Tuning a minibinder against an ester cyclase

The target, an ester cyclase from Halobacteria (possibly a single domain of it): MSKASTTEHEQTLNTYQDFEDLWNGNLSKLDVVAESITFYNPSLPEGELHGREAFEAYLRKVRSAFPDWYVVADDLLVGDGIVMKEWTITGTHEGEFKGVPPTGREIEFKGMGKDIIADGKVQEQRLYHNPQGVPEQLGLTED

The starting binder, 65 residues long: RKSLKEKVKEFLKENGLEYEEFTWADGNPPRPTIIIKNPTPDEFKAFEKALEEYLKEFEKELKKK

The site lay mostly on the target's strands. The binder's second strand formed backbone hydrogen bonds with target L76 and V78, while its two helices covered a hydrophobic patch of L77, M84, M112 and Y128. Charged target residues, including E20, E86 and K114, flanked the site.

All structures and binding outcomes here were computed, and none was measured. Each variant was built on the current lead, initially the starting binder, and compared with it. Edited positions always belong to the binder, and their contacts to the target.

K5V/E48D/L55Y was predicted to weaken binding. In the second helix, Y55 added a hydrogen bond to the backbone of target H129, while the shorter D48 kept its salt bridge to K114 but lost I82. V5 settled against target D75, and hydrogen bonds to target Q17 disappeared elsewhere.

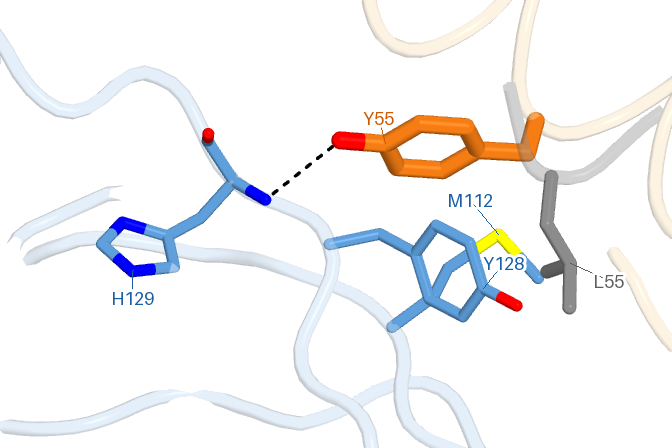
L55Y beside target M112, Y128 and H129, with the old side chain gray, the new one orange and target residues blue. In every panel, a dashed line is a polar contact in that particular model; the description keeps to bonds found in a majority of the models.

V8S/W24Y/Y54A was computed to be unfavorable, and the binder could not be placed reliably. The original side chains had covered target L77, the L13/Q17/L76 surface and M112, respectively, so shrinking them probably removed useful hydrophobic contact.

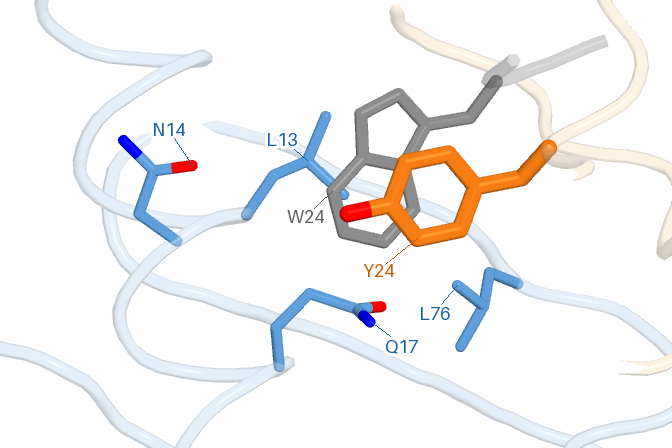
W24Y with target L13, N14, Q17 and L76.

The W24V/N28H/F58I variant was predicted to bind more weakly, also without a trustworthy placement. It gave up aromatic rings that had rested against target L13 and M112, a plausible cost, though the loop edit near target Q17 may also have mattered.

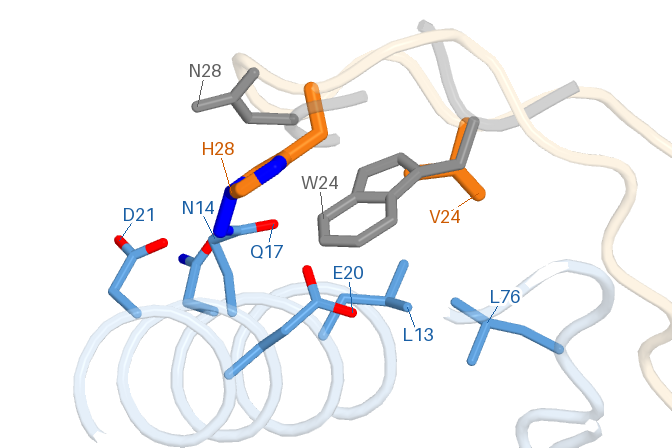
W24V/N28H with target L13, Q17, E20 and L76.

For R31E/I34T/E59Q, the prediction was weaker binding. Reversing the charge at 31 removed a salt bridge to target E20, T34 lost the strand pairing with L76 and V78, and Q59 only grazed H129.

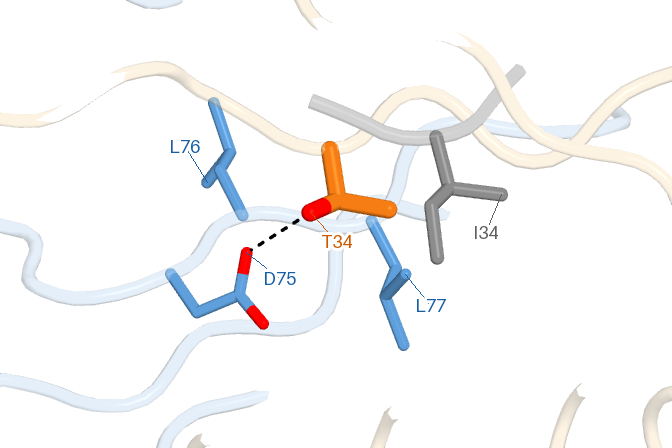
I34T with target D75, L76 and L77.

L4F/K5V/P29V was predicted to strengthen binding and became the current lead. In the first helix, L4 had touched target K85, E86 and M112. F4 also reached D75, L76, L77 and M84, suggesting that the ring filled unused space. V5 met target D75, while V29 in the loop loosened its contact with V72.

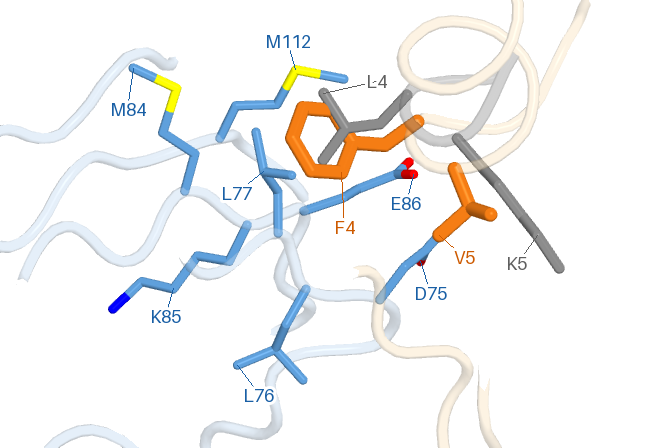
L4F/K5V with target D75, L77, M84 and M112.

R31Q/T33S/E48S was computed to be strongly unfavorable, leaving the binding mode uncertain. R31 and E48 had formed salt bridges with target E20 and K114, and neutralizing both may have stripped away too much charge pairing.

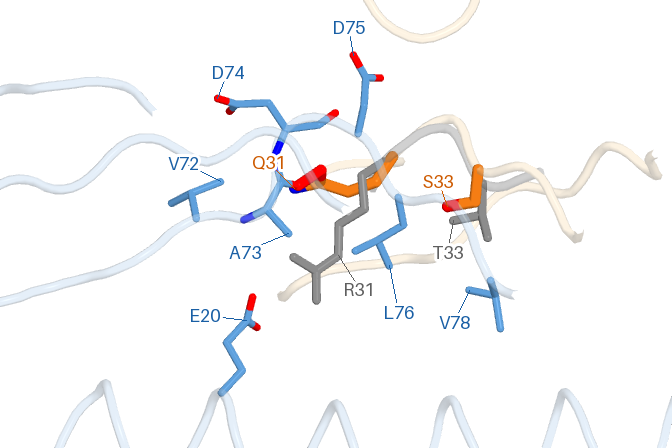
R31Q/T33S with target E20, A73, L76 and V78.

Tighter binding was predicted for F44Y/L55Y/F58L, and these second-helix edits were carried forward. Tyrosine offers a hydroxyl as well as a ring: Y44 hydrogen-bonded to the target backbone at D80, and Y55 at H129 and N130. L58 shifted from target M112 toward K110. L55Y had earlier appeared in a rejected variant, so its context seemed to matter.

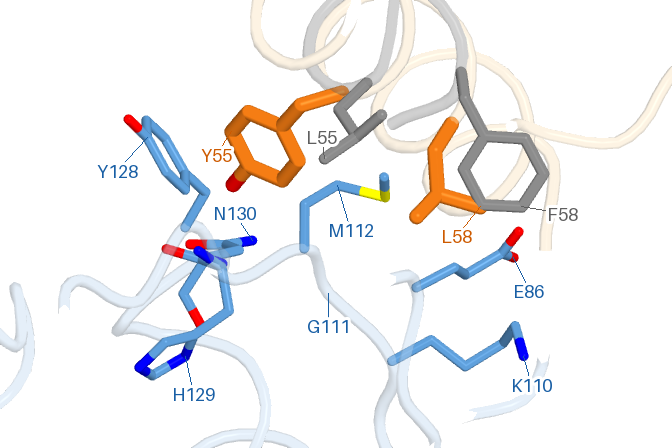
L55Y/F58L with target K110, M112, H129 and N130, the old binder overlaid on the new pose.

T33L/I35V/E48D was predicted to weaken binding greatly. L33 gained contact with target L13, and V35 still touched H9. D48 kept the salt bridge to K114 but no longer lay against it, and binder W24 lost target Y16. These modest shifts did not explain so large a drop.

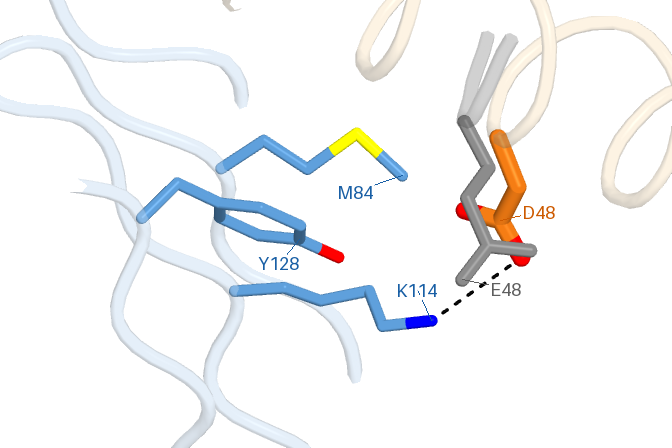
E48D with target M84, K114 and Y128.

I34L/I35V/L51F left predicted binding about the same and was not kept. L34 preserved the strand pairing, and F51 extended to target G113 and K114. Losses elsewhere, including the bond from binder Y55 to target N130, may have offset that reach.

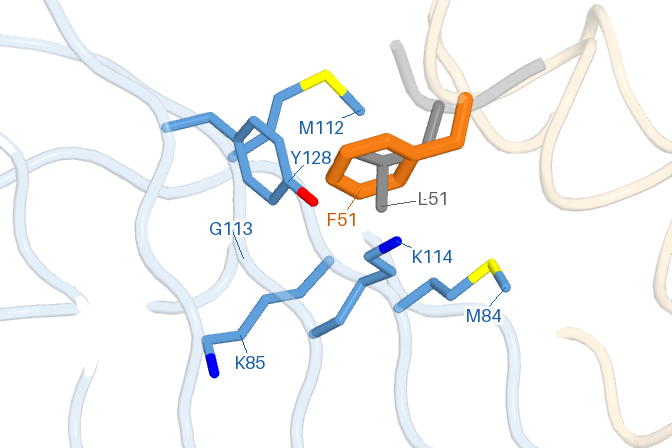
L51F with target M84, M112, G113, K114 and Y128.

V8M/I34L/E52L was computed to be favorable and became the current lead. M8 still touched target L77, L34 kept the backbone pairing, and L52 stayed against Y128. Such similar contacts offered little explanation, although leucine may suit that aromatic neighbor better than a charged glutamate.

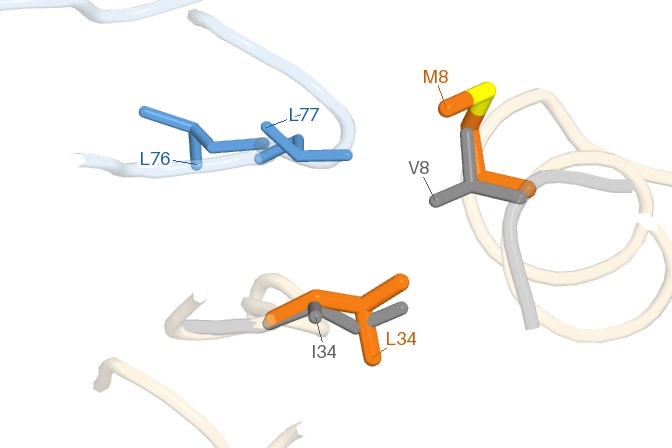
I34L/V8M with target L76 and L77.

L17I/T33L/I35V was computed to be neutral and was set aside. Position 17 stayed off the interface, L33 reached target L13, and V35 lost V78. Tolerance of T33L/I35V here cast suspicion on E48D in the earlier combination, though the lead had since changed.

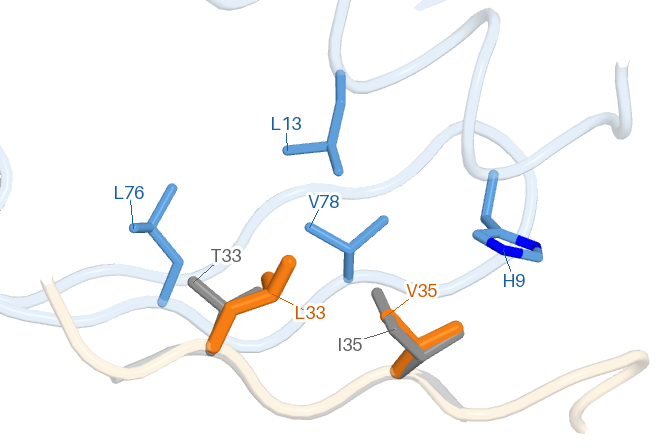
T33L/I35V with target H9, L13, L76 and V78.

Much weaker binding was predicted for R31D/I36T/L52R, with no dependable model of the complex. The edits put an acid near target E20, a polar group by L77 and a charge by Y128, any of which could have been a poor match.

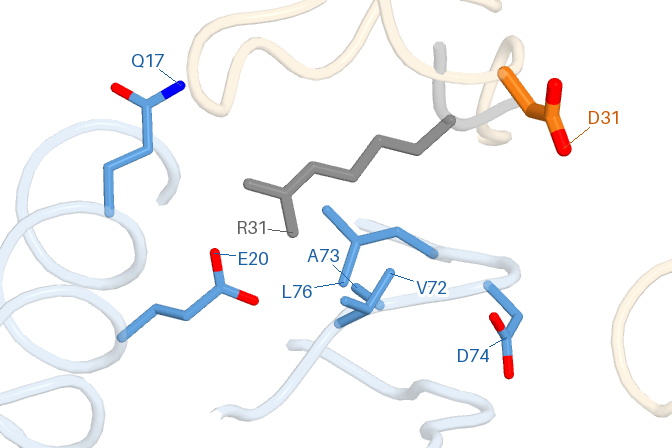
R31D with target Q17, E20, A73 and L76.

E48V/Y54F/L58I was predicted to weaken binding. Valine could not form the salt bridge to target K114, phenylalanine lacked the hydroxyl for bonding to E86, and I58 lost G111. The second helix appeared to benefit from polar contacts alongside its hydrophobic ones.

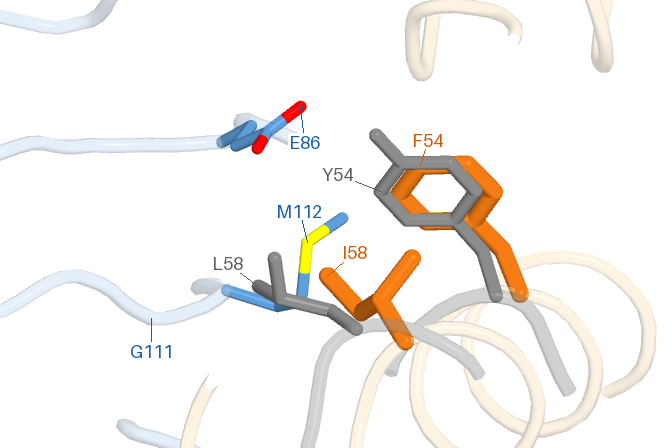
Y54F/L58I with target E86, G111 and M112.

With D26Y/F47W/E59Q, predicted binding hardly changed, and the current lead stood. Y26 in the loop hydrogen-bonded to target D21, W47 spread onto L77 and G79, and Q59 remained peripheral. Extra contacts alone did not ensure a gain.

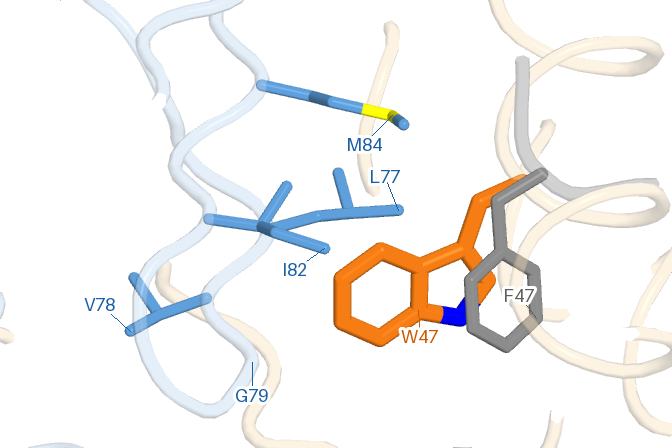
F47W with target L77, G79 and M84.

The N28P/F47I/L51F variant was predicted to bind more tightly and took over as the current lead. I47 added target L77 to its contact with M84, F51 added G113, and binder R31 regained a hydrogen bond to target Q17. P28 only brushed the target but may have stiffened the loop. Since L51F had appeared in a neutral variant, its ring perhaps benefited from a smaller neighbor at 47.

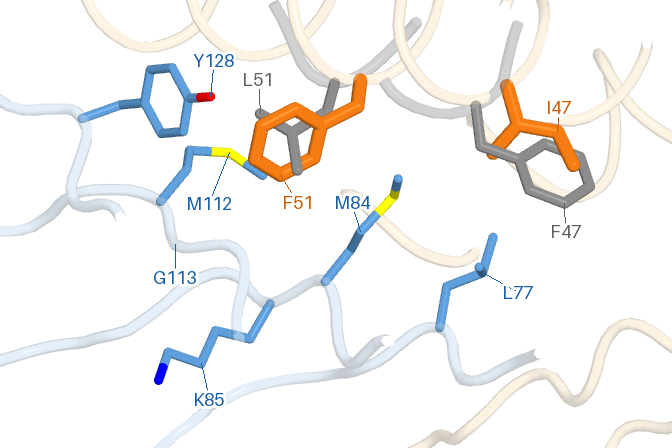
L51F/F47I with target L77, M84, M112, G113 and Y128.

A25K/R31A/I35V made little difference to computed binding and was not adopted. K25 stayed clear of the target, and V35 lost V78. A31 surrendered the bonds to target Q17, E20 and A73, but new loop contacts with Q17 and Y70 may have compensated. Arginine was thus dispensable in this setting.

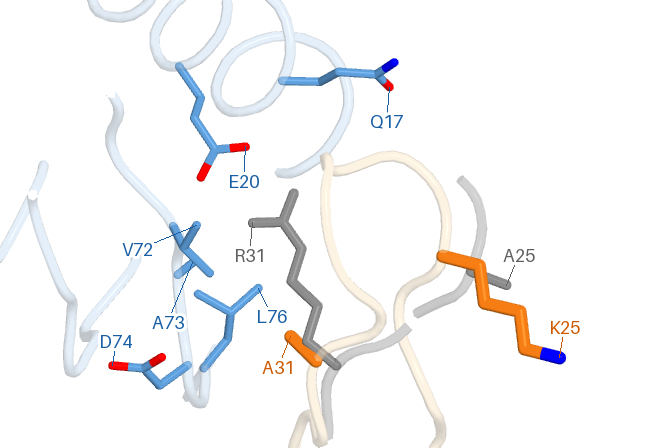
R31A/A25K with target Q17, E20, A73 and L76.

F4L/M8D/Y55R was computed to be highly unfavorable. L4 withdrew from target D75, L76, L77 and M84, D8 set a charge against hydrophobic L77, and R55 lost the backbone bond to H129. Each was a plausible contributor.

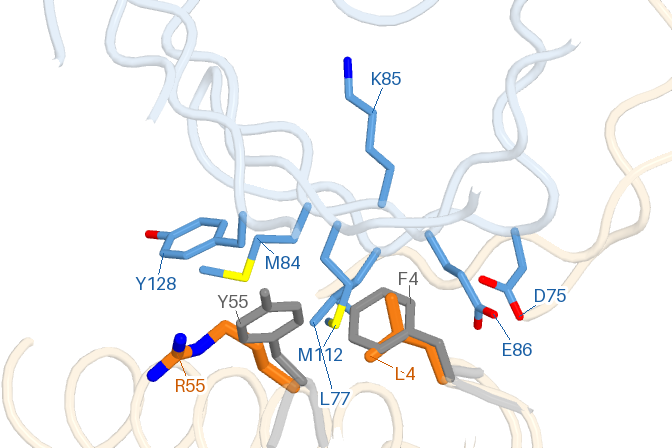
F4L/Y55R with target L77, M84, M112 and Y128.

R1Y/F4W/L62A was predicted to weaken binding sharply. Near the binder's ends, Y1 lost the salt bridge to target E86 and A62 lost K110. W4 covered much the same surface as F4, but backbone hydrogen bonds to target D75 vanished, so the larger ring may have displaced the helix.

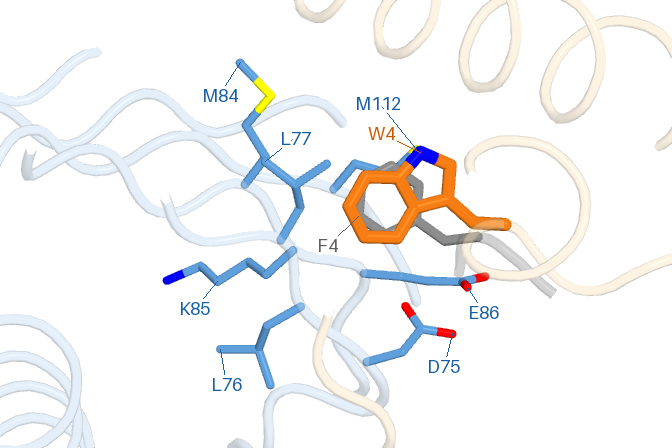
F4W with target D75, L77, M84 and M112.

The T33R/L34Y/I35V variant was predicted to bind far more weakly. R33 still touched target L76 and V35 still met H9, but Y34 lost both its backbone pairing with L76 and its contact with L77. Tyrosine may have been too bulky for the strands to sit together.

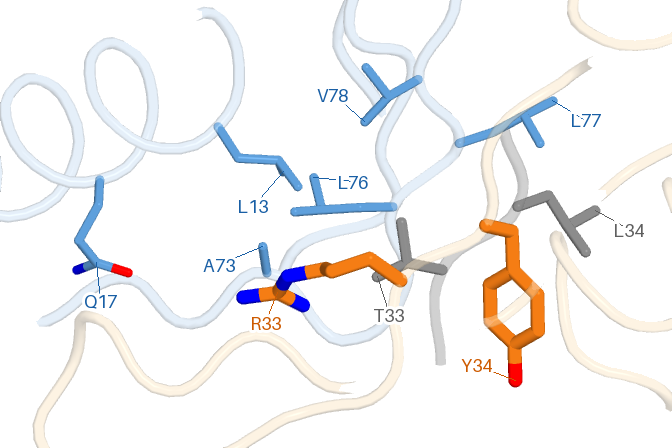
L34Y/T33R with target L76, L77 and V78.

The best design overall carried L4F/K5V/V8M/N28P/P29V/I34L/F44Y/F47I/L51F/E52L/L55Y/F58L. It was predicted to bind far more tightly than the start, with a confidently modelled interface.

Its sequence: RKSFVEKMKEFLKENGLEYEEFTWADGPVPRPTLIIKNPTPDEYKAIEKAFLEYYKELEKELKKK

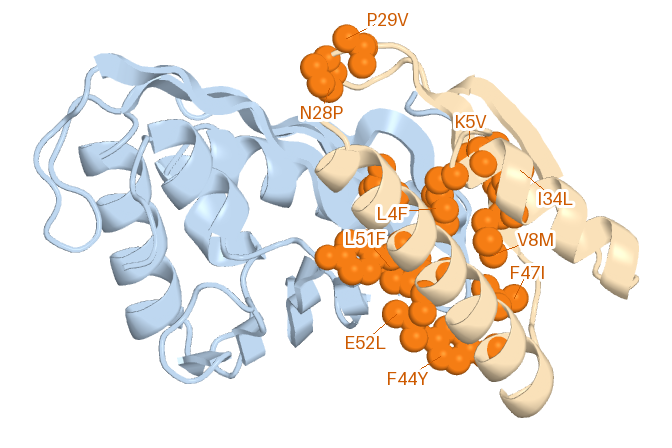
The final complex, with the target pale blue, the binder pale orange and side chains that differ from the start as orange spheres.

The predictions favored a binder whose strand positions 32, 34 and 36 paired with target L76 and V78, with leucine or isoleucine at 34. Hydrophobic side chains surrounded that pairing: binder F4, M8 and I47 around target L77, F51 over M84 and M112, L52 on Y128, and W24 against L13. Binder Y54 and Y55 combined packing with hydrogen bonds, while R1 and E48 met the opposite charges of target E86 and K114. Binder R31 suited target E20 but could give way to alanine.

Because the edits came in groups, these individual roles remain inferences. On that basis, the predictions argued against acids at binder positions 8 and 31, threonine or tyrosine at 34, shrinking W24, shortening or neutralizing E48, and replacing F4 with either the smaller leucine or the larger tryptophan.